A nanobody against a bacterial ArsR family regulator

The target is a bacterial transcriptional regulator of the ArsR family, and the sequence used here may be just one domain of it.

Target sequence: MDQVEVFKALSNKTRLMILQWLKEPELHFPPQDRDMKEVGVCVGQIHCKAQLTQSTISEYLSILQRSGLIESTRIGQWTYYKRNEAACLEFKQLIETSI

The site centres on a target loop running from F29 to E38, which includes P31 and the acidic D33, D35 and E38. Nearby are E26 and Q45 on helices and W78 and Y80 on a strand.

Starting nanobody: EVQLVESGGGVVQPGGSLRLSCAASGFTISEYAMYWYRQAAGIERELIASITSSGQSRYVDSVKGRFTISRDNSENTMYLQMNSLRAEDTGLYYCATGLRIGGLAKNVWGQGTLVTVSS

The two are predicted to dock like this:
């Protein structure tokens, strides 16, 4: 885990909100074709909920993914994002024991 | 042509049971996650259960252990078995899914079936 990249990824209100939505995605997003926790939330749904441009949301998701906090899965032409729960747990433990 | 139709709602006493059905037409449910939502008066529609295409189910805490979502792909139908019903379970129950149509995702909702748990 690159600790500095994680802190940078979370230093934006919208990126923090995206991570929070992906923690319990079925409570935050309308129905979709694939399971939101096992496959992830379709990028179009994240874009719609955030009400920001597609290019902005793509940049934010890239930042969160590079930090290791979220993962993508591509099925056909659709991309889905979910929390990397192991990475999120590692970060939580880092804060608890080292910061 | 794409349609979801709920049935099986009704009036039941607290502690009673109901089984809801959600029949799909115009598409086959086999490849899709399916969802049950409910809406009490004056409240926004809330998710209560979901089931993956492979049959894995999830529930919100308020119904866990009392409700069972299931699917029968051969009948193109999803079900919600509701046991140990409470007054707070009263509301309109909707089934829903998201479809992949061309390059666009589309939400599909049923009309709702009313469940009344009379105290």

Numbering runs sequentially along each chain and follows no antibody scheme. Every mutation is in the binder, and each candidate is built from and compared with the working design, the best so far. All structures and outcomes here are computed, and none has been measured.

The first candidate carries R58N, in the binder's CDR2 loop, where the arginine forms a salt bridge with target E26 and lies against target K37. It is predicted to bind more weakly. No reliable pose emerges, but the short, neutral asparagine probably cannot replace the charge pairing.

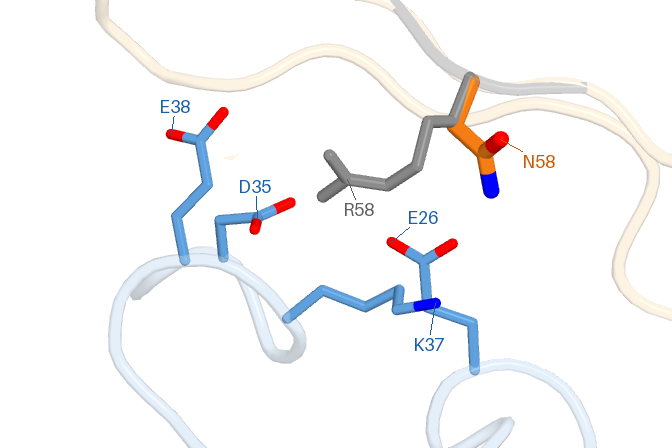
R58N overlaid on the working design's pose near target E26 and K37, with the old side chain gray, the new one orange and target residues blue. Each close-up shows one of several predicted models, with close polar atoms joined by dashes; a bond that most other predictions lack is treated as absent in the text.

Y32N changes a CDR1 tyrosine that rests against target D33. Predicted binding is weaker. The binder's placement is uncertain, though a small amide would plausibly cover less of the target loop than the ring does.

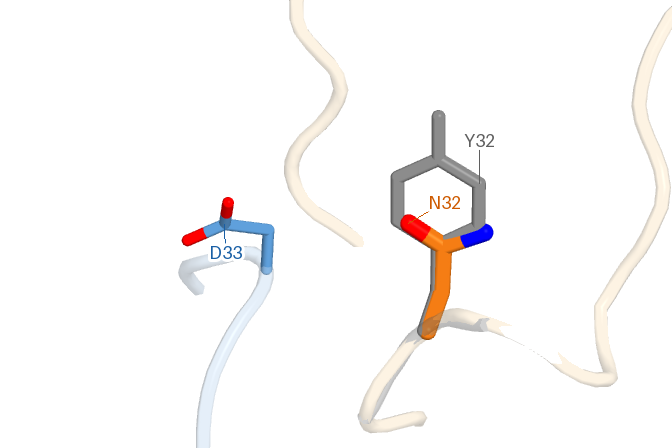
Y32N overlaid on the working design's pose beside target D33.

The next candidate combines R58Y, R100K and L104T. Binder R58 pairs with target E26; in CDR3, R100 forms a salt bridge with target D33 and leans on target W78, while L104 has no lasting contact. The combination is predicted to bind more weakly. It gives no dependable pose, and although disturbed charge pairing is a reasonable suspect, no single mutation can be blamed.

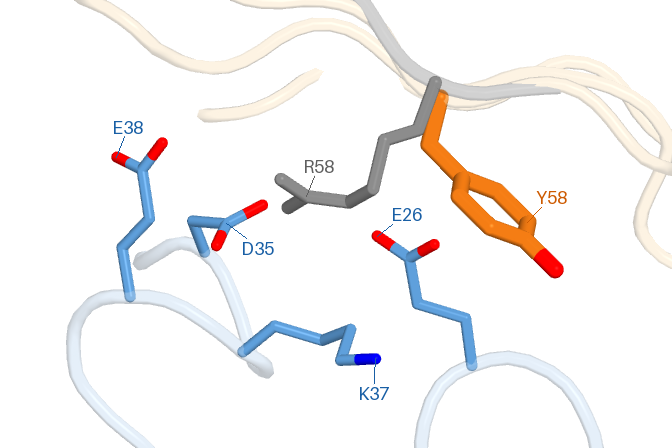
R58Y overlaid on the working design's pose near target E26 and K37.

R58H puts histidine in place of the arginine that meets target E26 and K37. This too is predicted to bind more weakly, and the starting nanobody remains the working design. The new contacts are unresolved, but histidine is shorter and mostly uncharged at neutral pH, so it is probably a poor partner for the glutamate.

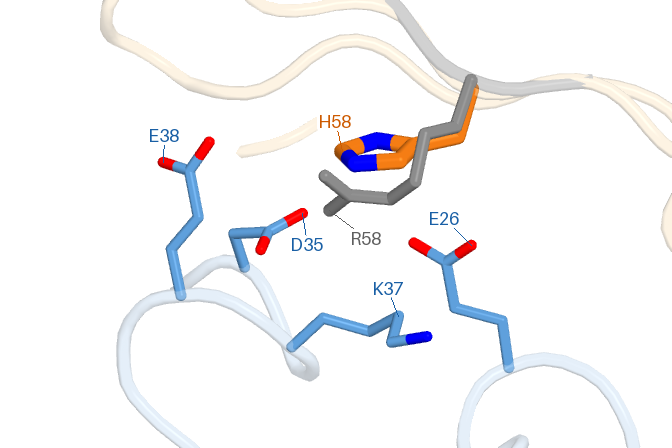
R58H overlaid on the working design's pose near target E26 and K37.

A105L enlarges a CDR3 alanine that makes no consistent contact with the target. The candidate is predicted to bind more tightly and becomes the working design. The leucine reaches target Q32, D33, Q45 and W78, apparently filling space that alanine leaves empty. Even polar residues have carbon-rich stretches against which a nonpolar side chain can settle.

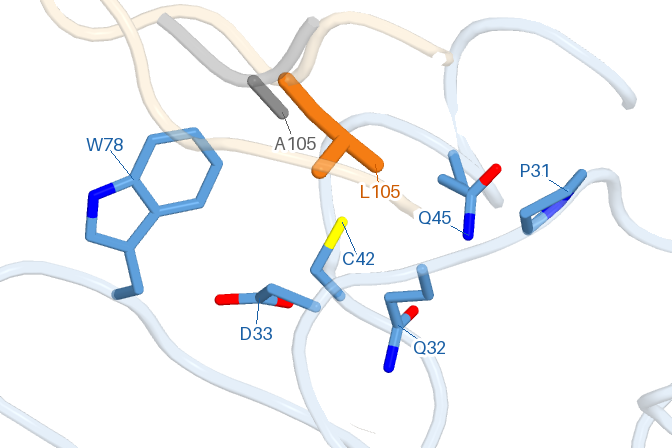
A105L among target Q32, D33, Q45 and W78.

R58L, T97I and G103S come together next. Binder R58 now pairs with target D35 as well as E26; in CDR3, T97 only grazes target P31 and Q32, and G103 brushes target W78. Binding is predicted to be much weaker, with no clear pose. Placing a hydrocarbon beside acidic residues is a likely cost, though the CDR3 mutations may contribute.

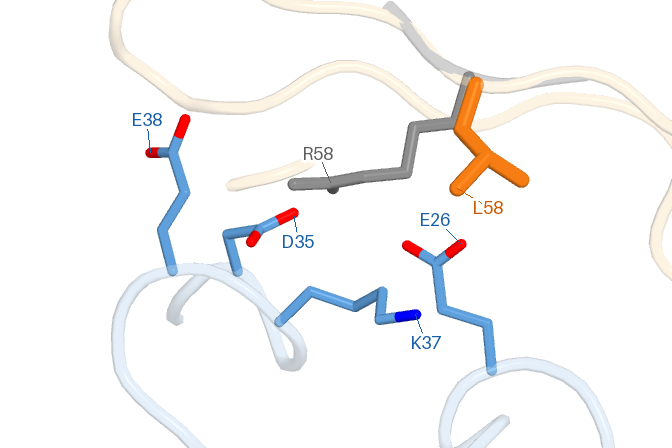
R58L overlaid on the working design's pose near target E26, D35 and K37.

G98Y alters a CDR3 glycine whose backbone hydrogen-bonds to the backbone of target D33. This candidate is predicted to bind far more weakly. Its geometry is uncertain, but backbone pairing requires a close approach, which a bulky ring could obstruct. The binder loop may also need a conformation that glycine adopts more easily.

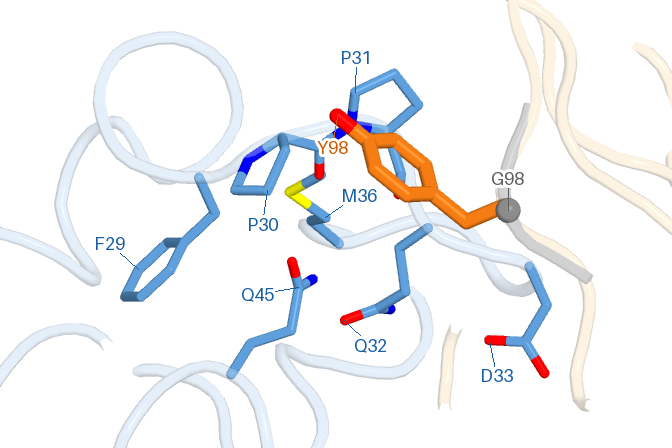
G98Y overlaid on the working design's pose near target P31, Q32 and D33.

R100K exchanges one positive side chain for another. In the working design, the arginine pairs with target D33, rests on target W78 and hydrogen-bonds to target Y80, with the like-charged target R34 close by. Predicted binding is much weaker, and no trustworthy pose results. Charge alone seems insufficient: arginine's flat guanidinium group can lie against a ring while donating hydrogen bonds in several directions, which lysine imitates poorly.

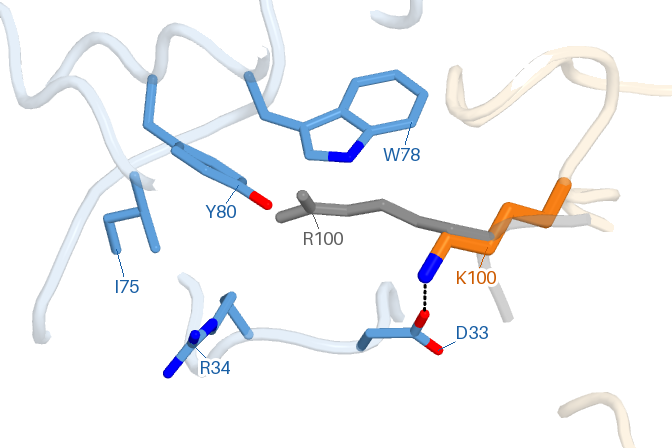
R100K with target D33, R34, W78 and Y80.

Another candidate joins S50Y, T97Q and L105F. Binder S50, in CDR2, hydrogen-bonds to target E26, T97 skims target P31 and Q32, and L105 sits against target Q32, D33, Q45 and W78. It is predicted to bind much more weakly and cannot be placed reliably. Every mutation adds bulk, so crowding is plausible, but its location is unknown.

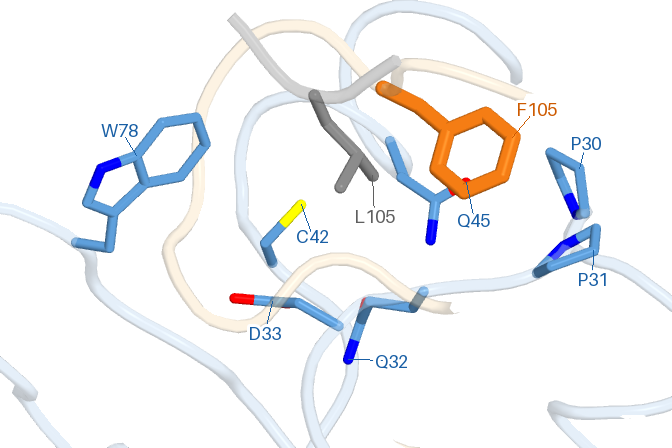
L105F overlaid on the working design's pose near target Q32, D33, Q45 and W78.

G98Y, L105N and N107F all fall in CDR3. Binder G98 bonds to the backbone of target D33, L105 lies by target Q45 and W78, and N107 touches target P30 and hydrogen-bonds to the backbone of target P31. The prediction is for far weaker binding, without a settled pose. G98Y alone already has a large effect, so this says little about the other two mutations.

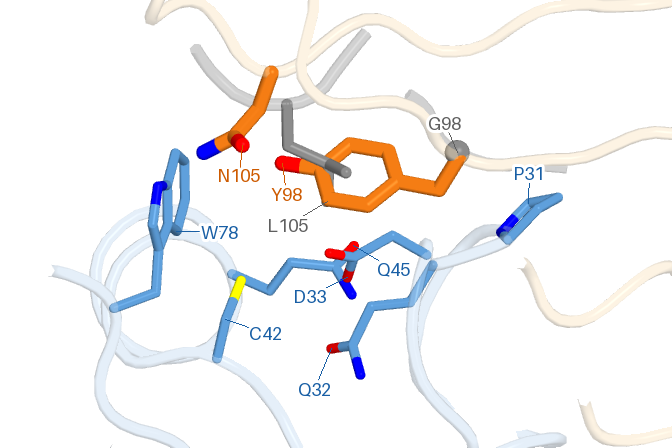
L105N and G98Y overlaid on the working design's pose near target Q32, D33 and Q45.

R58F places an aromatic ring where arginine pairs with target E26 and D35 and lies along target K37. The candidate is predicted to bind much more weakly. Its contacts are unclear, but with asparagine, histidine and phenylalanine each disfavored on its own, the position seems to need arginine's charge and reach.

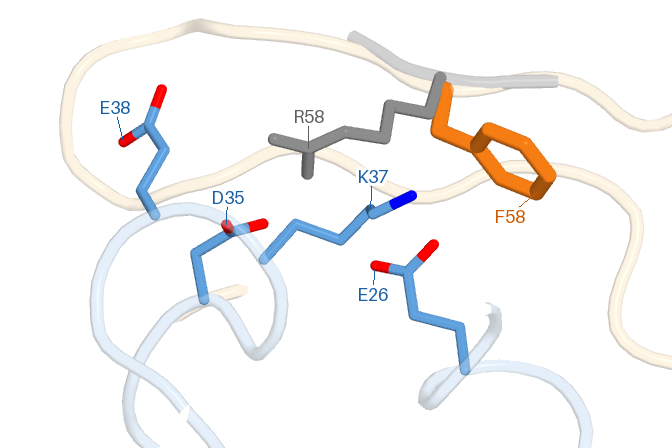
R58F overlaid on the working design's pose near target E26, D35 and K37.

Next come E31D, L105S and N107A. Binder E31, in CDR1, lightly touches target D33 and R34, L105 contacts target Q32, D33, Q45 and W78, and N107 meets target P30 and P31. Predicted binding is essentially unchanged, and the mutations are not carried forward. Binder D31 makes a backbone hydrogen bond to target R34, S105 only grazes target Q32, D33 and C42, and A107 rests on target P31. Gains and losses may be cancelling.

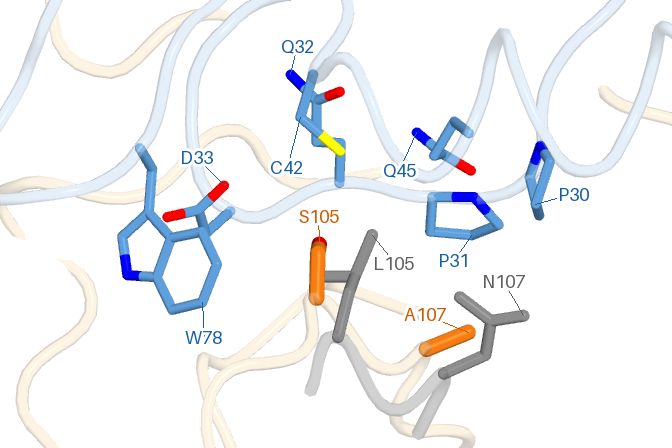
L105S and N107A with target P30, P31, Q32 and D33.

N107V replaces the asparagine that touches target P30 and bonds to the backbone of target P31. It is predicted to bind more tightly, and joins A105L in the working design. Valine packs against target P31, and binder G98 gains a backbone hydrogen bond with target Q32. Binder R100 loses its packing against target D33 but keeps the salt bridge. A compact nonpolar contact with the proline ring appears to be worth more here than asparagine's hydrogen bond.

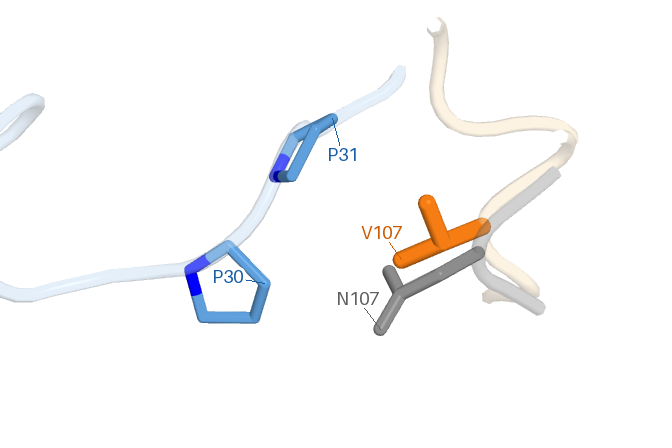
N107V beside target P30 and P31.

Y35I, R58Y and R100W change one residue in each CDR. Binder Y35 contacts target E26, P31 and M36 and hydrogen-bonds to the backbone of target Q32, while the arginines pair with target E26 and D33, respectively. This candidate is predicted to bind far more weakly and has no reliable pose. Losing the salt bridges along with the tyrosine's ring and hydroxyl could explain it, though their shares cannot be separated.

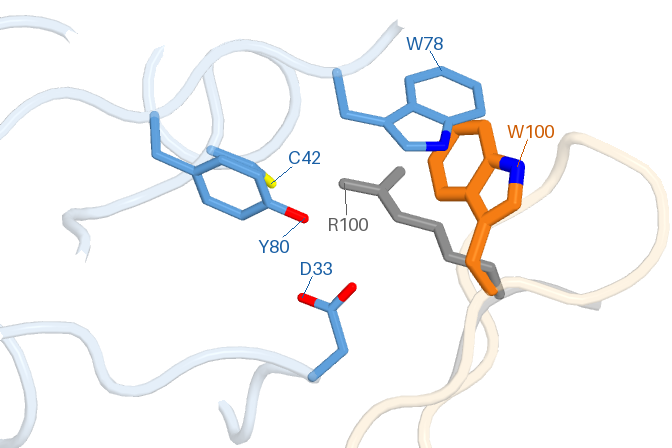
R100W overlaid on the working design's pose near target D33, W78 and Y80.

L105S now appears alone, replacing a leucine that contacts target Q32, D33 and Q45. Binding is predicted to weaken, so leucine stays. Serine makes no persistent contact, and binder A96 and W109 lose their packing on target P31, although binder R100 regains its packing on target D33. Leucine may therefore help seat its neighbors, and E31D or N107A may have offset its loss earlier.

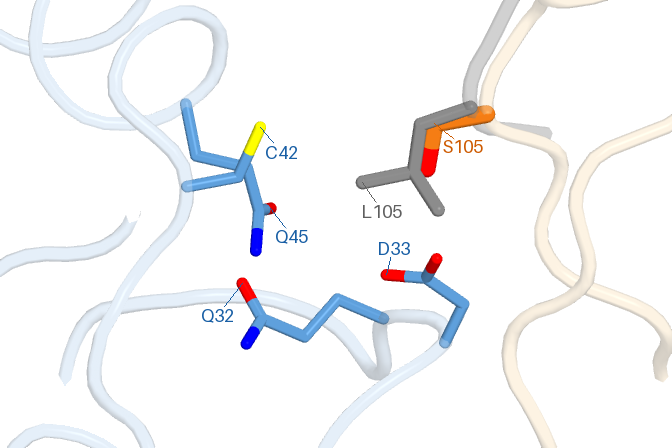
L105S with target Q32, D33, C42 and Q45.

T52S, Q56R and V107P make up the next candidate. In CDR2, T52 lies against target D35 and E38 and Q56 just reaches target E38, while in CDR3, V107 rests on target P31. The candidate is predicted to bind much more tightly and becomes the working design. Binder S52 stays against target D35 and now hydrogen-bonds to target E38, R56 still only brushes that glutamate, and P107 keeps the contact with target P31. The new hydrogen bond, added positive charge near an acidic patch and a stiffer CDR3 could each help, but none of the mutations is tested alone.

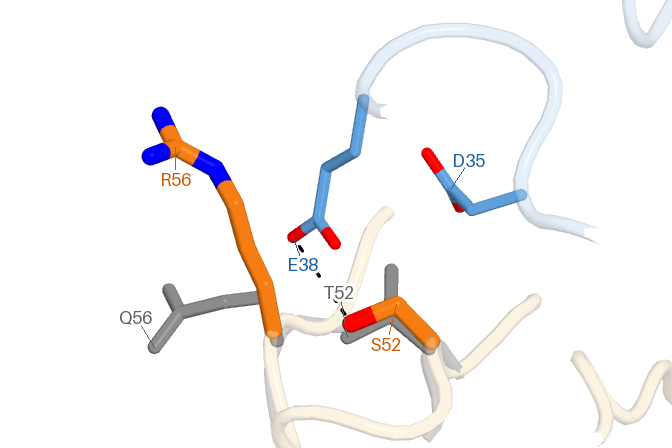
T52S and Q56R beside target D35 and E38.

This is the best design overall. It differs from the start by T52S, Q56R, A105L and N107P, and is predicted to bind much more tightly than the starting nanobody.

Final nanobody: EVQLVESGGGVVQPGGSLRLSCAASGFTISEYAMYWYRQAAGIERELIASISSSGRSRYVDSVKGRFTISRDNSENTMYLQMNSLRAEDTGLYYCATGLRIGGLLKPVWGQGTLVTVSS

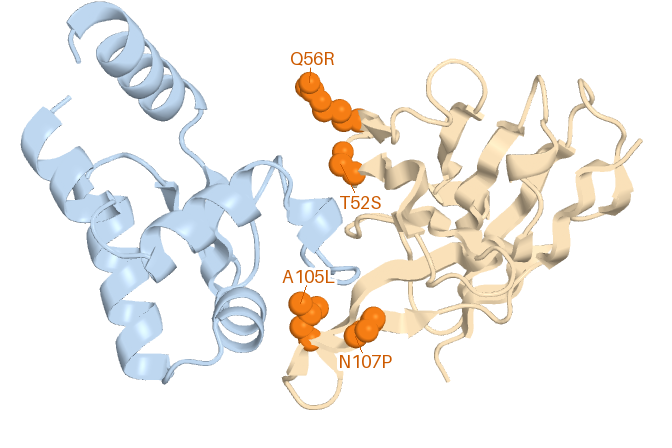
The whole final complex, with the target pale blue, the binder pale orange and the side chains that differ from the start as orange spheres.

The predictions favor a binder that meets this target's acidic residues with arginines and hydroxyl groups. Binder R58 pairs with target E26 and D35, and binder R100 engages target D33, W78 and Y80. Small serines supply hydrogen bonds, from binder position 50 to target E26 and from positions 52 and 54 to target E38.

They also favor close packing along the target loop. Binder Y35, Y37, A96 and W109 surround target P31, helped by a compact nonpolar residue at 107: valine, or proline alongside the CDR2 mutations. Leucine at binder position 105 covers target Q32, D33 and Q45, while tyrosine at 32 and glycine at 98 suit the approach to target D33. On the binder, the predictions argue against neutral replacements for R58, even lysine for R100, a bulky ring at 98, and small polar residues at 32 or 105.